User: The target is aspartate racemase from Bacillota: MKKKLGILGGMGPLASMVFYERIIHNTLANCDNEHIDIMLLSHATIPDRTSVILENRDHSEIVDVVKPDLKAFEGYGVSNIAASCNTFHNFLEDLEKLTDIPFINMIDITTEEAKKHGNVVTILGTKGTLQTGIYDKYIEKYGLEHLRVDDKIEDELMDIIYYIKSTNDVKSKRLNEICKYYLDQGSIPILACTELSTIDLEKEIDEQAIDALSVLTRECILRSGYELKYEKIVH

The starting design is an 85-residue minibinder: SSPELGARLEEFLERLARMGFTARGLMVLRTVFERHGENEEFQRALAETIDVADELDKPELFHRIFKAMKIVASERELNELFNIN

Here is the predicted structure of the unmutated complex.
């Protein structure tokens, strides 16, 4: 049965466009009315998630601001809610108490997918994502070990992200090298940042690394009752 | 920052836009210059980068611009300007 999808976006607005585009591009549809009914809320003024977490601020700063969005999704008849922002998932438990609409938990499903590929994972993301530790709970839940990036690679990941944000150039020899470095150590790299998700990985690496945005896209399409256009999610 | 360098920066930003640099990247550079353009080391690094820009590919040009900005802007300021979560 075909169901409506709610996207809680705006964190940032451009990242929400990337996520939306991936859903459309990867949905098997022969005409416009075979696409998913989607309510995308680009709620750009939601306070910074990383700051609220790292400064130990009241989570109500996020939860109360999002509460009307949940009402809008209920009014439209949304069956599943998704957000592509990694750090936003720190607030998911509180938000789940406010609605009967299930959230598709990107962190949970991504970590579960990684378990199918190995027992050790490495999170590749911003310093903020790494410092908030959003993946740690789920790595433990699935009995995985976390091989953390070292300080040099952490800085290089930030440089890659700055470059993408400045140029939209989606090629990175260095990201491929970083992924290979951790694969050679028996660790499954998880791409935990929208900017990193846009980079063209070499085929062998792409088959082994786990892209959080791609896992979320796939699950959104399938849980909405639609079929995938391709075997793998494409950009 | 001299008025001359400010004018050169605006011309340079137009060239970066034609090379495919994003509005975000351009805004960050402009803002760093507005906030810190009085710093002599930054002025020199930026002017040198502009002088050689035609000889550089996009990744190397970005690297030089970013290195110049790091003379005066902290990682925290750059993350705020790039809207990095």

Where does it sit?

Advisor: Mainly against the target helix bearing Tyr162, Tyr163, Lys165 and Ser166, using its fourth and fifth helices, a loop and its tail. All structures and outcomes here are computed, not measured.

User: The binder's last residue, Asn85, hydrogen-bonds to target Arg49 and, through its backbone, Thr126. Judge tyrosine in its place: does predicted binding drop?

Advisor: Yes, sharply. No reliable pose emerges, so the cause is uncertain; the ring may be too bulky there.

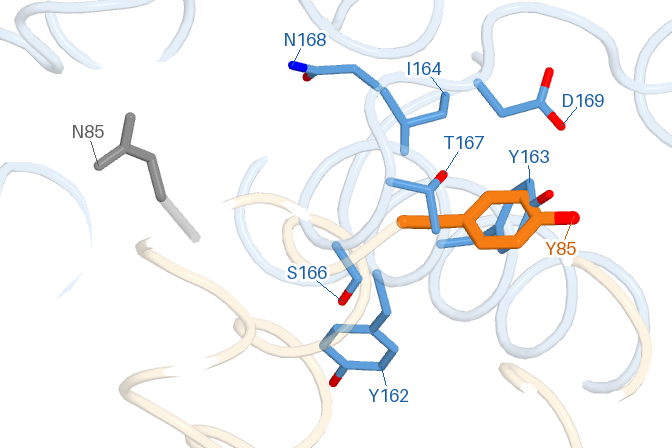
Tyrosine in place of Asn85, overlaid on the earlier pose, with the old side chain gray, the new orange and target residues, including Tyr162 and Ser166, blue. Only one of the repeated predictions is pictured each time, with dashes for its possible hydrogen bonds; some don't hold up in repeat predictions, and the text doesn't count them.

User: Phe62, in binder helix 4, rests against target Tyr162, Tyr163 and Ser166. Does histidine in its place strengthen the modelled hold?

Advisor: No, it gets far weaker, with no dependable pose. A smaller, more polar ring may cover those tyrosines less well in this design.

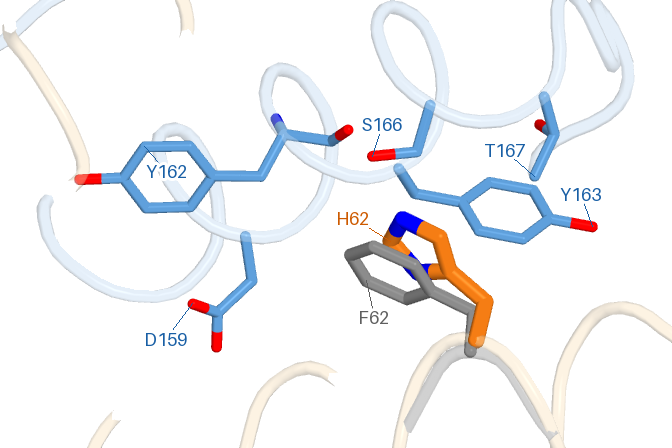
Histidine in place of Phe62, overlaid on the earlier pose near target Tyr162 and Tyr163.

User: On the same helix, Phe66 contacts target Tyr162. Weaker or stronger in prediction: aspartate in place of Phe66?

Advisor: Much weaker, and the binder cannot be placed with confidence. Burying a charge against an aromatic ring is probably costly.

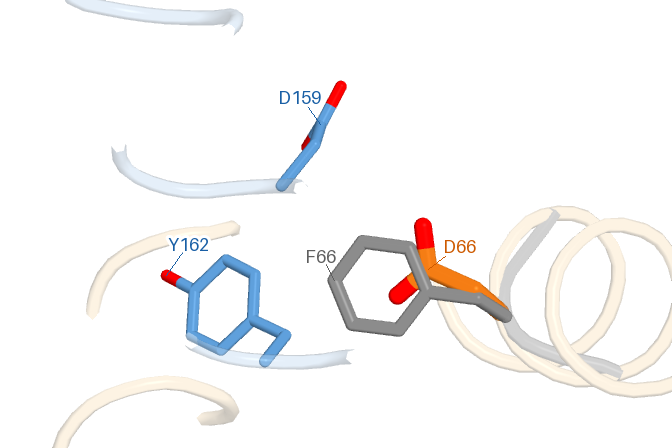
Aspartate in place of Phe66, overlaid on the earlier pose near target Asp159 and Tyr162.

User: Pro59, also in helix 4, leans on target Tyr163. Judge glycine in its place: does expected binding drop?

Advisor: No, it climbs, and this becomes the working design. Glycine only grazes Tyr163, while binder Asn85 meets target Asp48 and shifts its backbone bond from Thr126 to Thr87. Removing proline may let the binder settle differently.

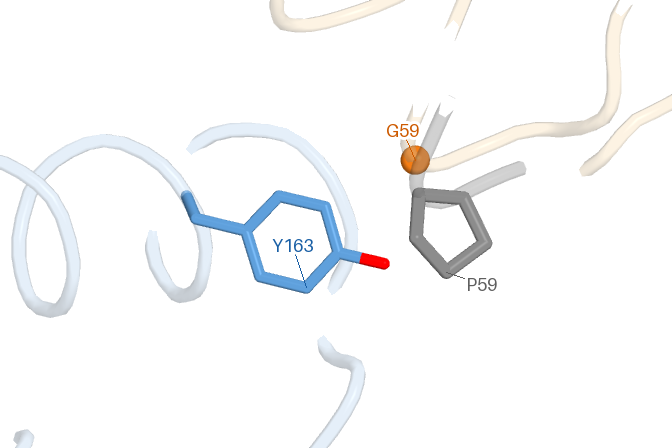
Glycine in place of Pro59, beside target Tyr163.

User: Binder loop residue Thr22 hydrogen-bonds to the backbone of target Lys165 and Ser166, shares a backbone-to-backbone bond with Ser166, and lies against Ser166, Thr167 and Asn168. Does glutamine in its place strengthen predicted binding?

Advisor: No, it weakens greatly. The packing and backbone pairing survive, but the side-chain bonds vanish, suggesting that threonine's hydroxyl caps the end of the target helix.

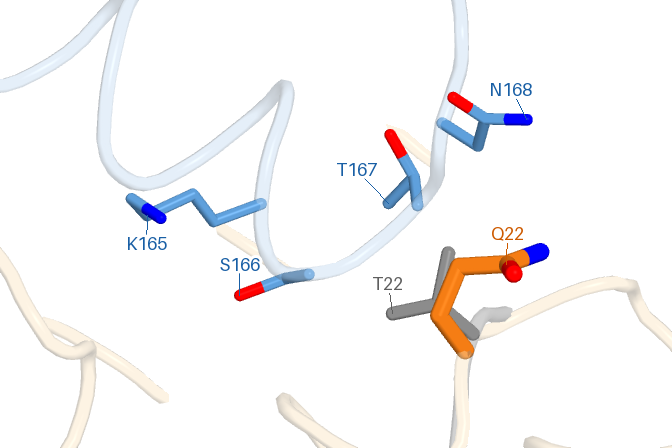
Glutamine in place of Thr22, with target Lys165 through Asn168.

User: Weaker or stronger: leucine in place of that hydrogen-bonding Thr22?

Advisor: Far weaker, as modelled. Leucine keeps the packing and backbone pairing too, but lacks the hydroxyl, which is the likely problem. Binder Asn85 also loses its bond to target Thr87.

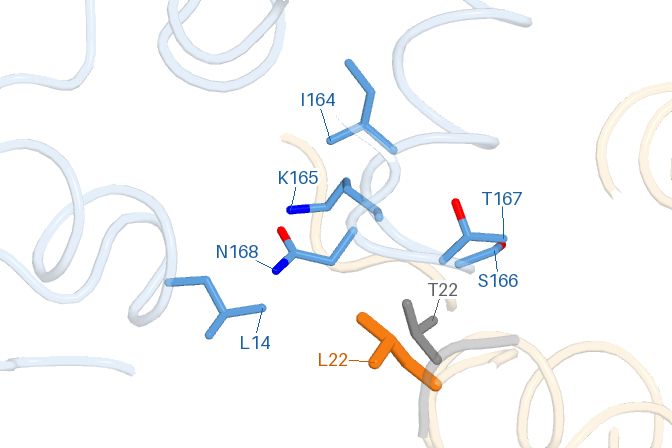
Leucine in place of Thr22, with target Leu14 and Ile164 through Asn168.

User: Glu75, in binder helix 5, forms a salt bridge with target Lys127 but sits near the like-charged Asp155. Judge tryptophan in its place, plus tyrosine in place of Thr22: does computed binding drop?

Advisor: Yes, steeply, leaving no trustworthy pose. Losing either the threonine bonds or the salt bridge could hurt; this candidate cannot separate them.

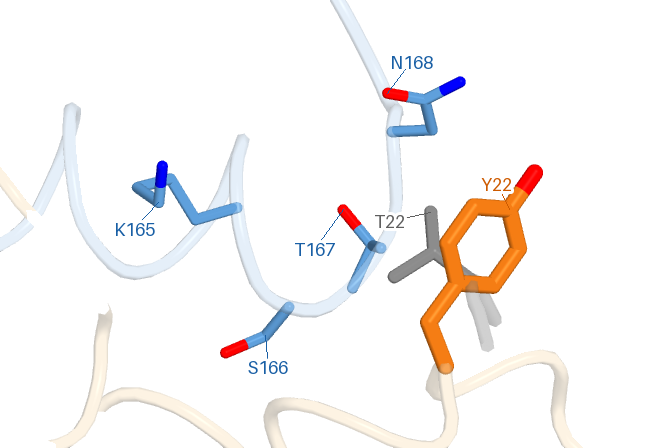
Tyrosine in place of Thr22, with target Lys165 through Asn168.

User: Does histidine alone in place of Thr22, against the target backbone, strengthen the predicted hold?

Advisor: No, it gets much weaker, and the pose is uncertain. The ring probably cannot reproduce threonine's short-reach bonds.

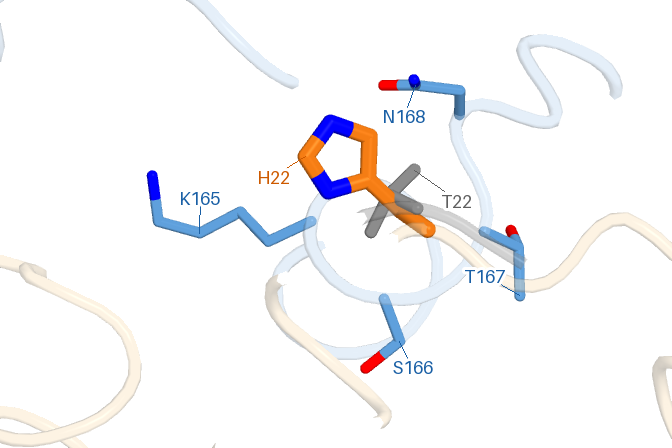
Histidine in place of Thr22, with target Lys165 through Asn168.

User: Asn83, in the binder's tail, only brushes target Gly12, Pro13 and Lys165. Weaker or stronger: glycine in its place?

Advisor: Stronger in prediction, so the working design takes it. Glycine just skims Lys165, and binder Arg24 now lies near that like charge. These contacts don't explain the gain; tail flexibility might.

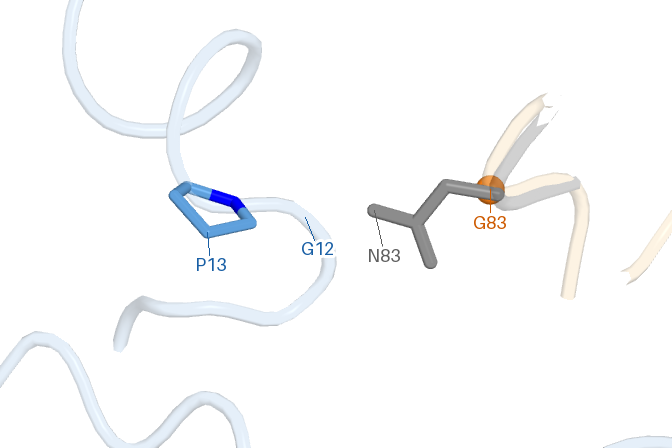
Glycine in place of Asn83, near target Gly12 and Pro13.

User: Binder Phe62 still touches target Tyr162, Tyr163 and Ser166. Judge histidine in its place on this working design: does modelled binding drop?

Advisor: No, it holds about steady, and phenylalanine stays. Histidine keeps both tyrosines but loses Ser166, while binder Lys70 pairs with target Asp159 and binder Leu78 meets Tyr162. Those additions may compensate in this background.

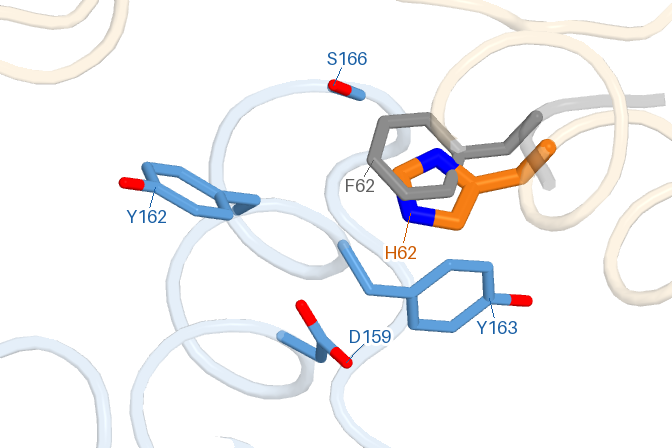
Histidine in place of Phe62, with target Asp159, Tyr162, Tyr163 and Ser166.

User: Binder Phe66 touches target Tyr162, as does Phe82 in helix 5, which also contacts target Lys165 and bonds to it through its own backbone. Do leucine in place of Phe66 and tyrosine in place of Phe82 strengthen predicted binding?

Advisor: Yes, and both are carried forward. The old contacts persist, Leu66 reaches target Asp159, and Tyr82 hydrogen-bonds to target Ser166. Binder Lys70 bridges to Asp159, and binder Leu78 and Phe21 meet Tyr162 and Ser166 respectively, though binder Lys58 loses a bond to target Thr167's backbone. The hydroxyl, a closer fit or both may be responsible.

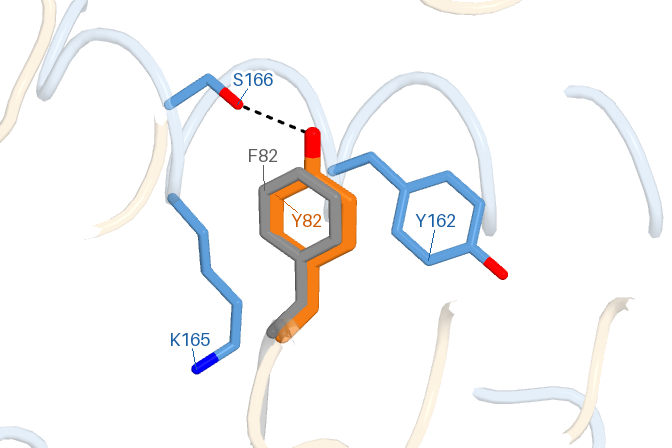
Tyrosine in place of Phe82, with target Tyr162, Lys165 and Ser166.

User: Binder Gly59 hardly reaches target Tyr163, and binder Leu66 lies against target Asp159 and Tyr162. Weaker or stronger: leucine in place of Gly59 with lysine in place of Leu66?

Advisor: Weaker, as computed. Leu59 rests on Tyr163, and Lys66 keeps both neighbours and forms a salt bridge with Asp159. However, binder Lys70 and Leu78 lose their contacts, so the new ones may merely displace useful ones. Neither change is isolated.

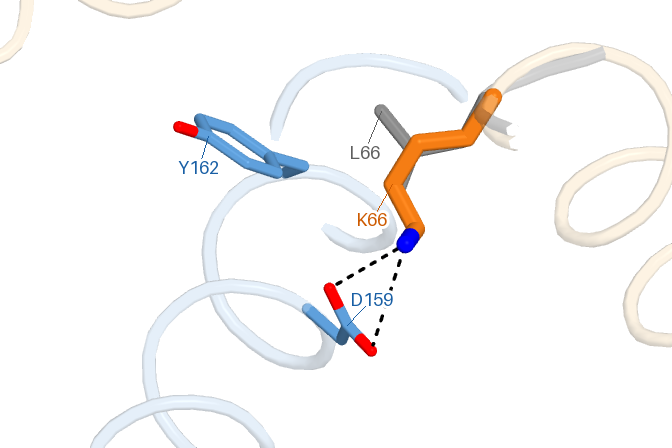
Lysine in place of Leu66, with target Asp159 and Tyr162.

User: Asn79, in binder helix 5, hydrogen-bonds to target Tyr162. Judge alanine in its place, with valine in place of Leu66 beside the same ring: does expected binding drop?

Advisor: Yes, it drops. Ala79 bonds to Tyr162 through its backbone instead, and Val66 scarcely reaches target Asp159 or Tyr162. Shortening either side chain could be the cause.

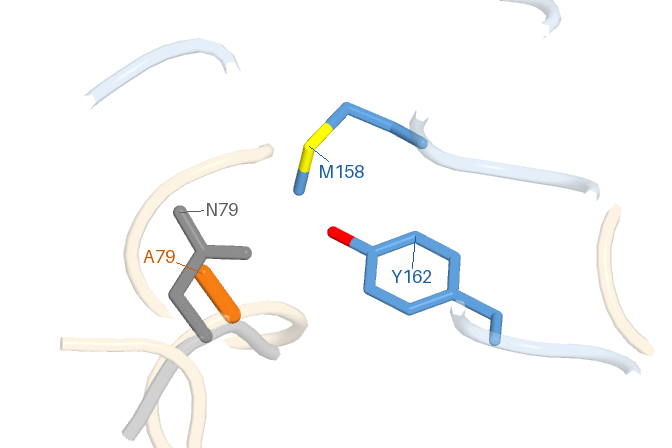
Alanine in place of Asn79, with target Met158 and Tyr162.

User: Lys58, in binder helix 4, contacts target Thr167. Does proline in its place strengthen the modelled hold?

Advisor: No, it stays roughly where it was, and lysine remains. Proline gives up Thr167 and only grazes target Tyr163, suggesting that the lysine's contact matters little.

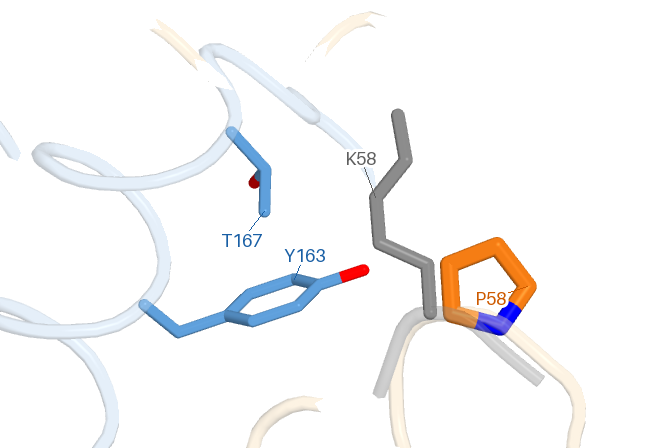
Proline in place of Lys58, with target Tyr163 and Thr167.

User: Leu78, in binder helix 5, sits against target Tyr162. Weaker or stronger: aspartate in its place?

Advisor: Far weaker in prediction, with no reliable pose. As at position 66, a carboxylate probably suits this aromatic surface poorly.

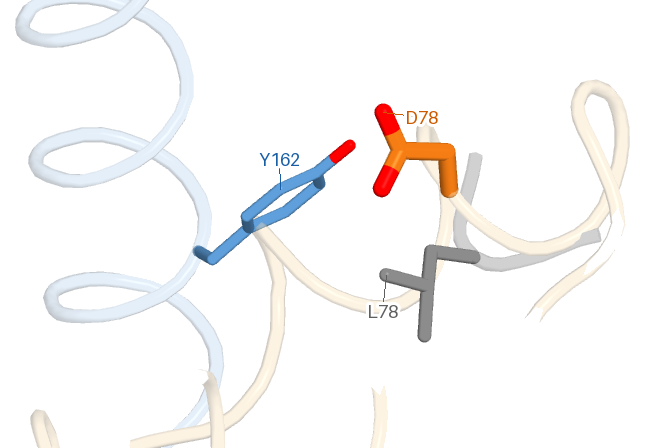
Aspartate in place of Leu78, overlaid on the earlier pose beside target Tyr162.

User: Which candidate comes out best overall?

Advisor: The one carrying Gly59, Leu66, Tyr82 and Gly83: SSPELGARLEEFLERLARMGFTARGLMVLRTVFERHGENEEFQRALAETIDVADELDKGELFHRILKAMKIVASERELNELYGIN

It is predicted to bind far better than the start, with a confidently modelled interface.

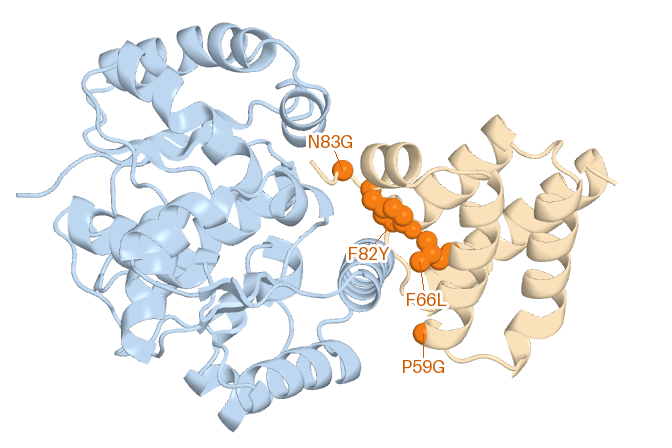
The final complex, target pale blue and binder pale orange, with side chains that differ from the start as orange spheres.

User: What does this target want from a binder?

Advisor: The predictions favor surrounding target Tyr162 with nonpolar or aromatic side chains, here binder Phe62, Leu66, Leu78, Tyr82 and Ile84, plus a hydrogen bond from Asn79. They also favor threonine at binder position 22 to bond with the target backbone, and glycine at 59 and 83.

Around that core, binder Tyr82 bonds to target Ser166, and binder Lys70, Glu75 and Arg76 pair with target Asp159, Lys127 and Glu55 respectively, though none of these links is tested alone.

The predictions argue against larger residues at binder position 22, aspartate at 66 or 78, tyrosine at 85, and shortening 66 and 79 together. Histidine at 62 is neutral at best.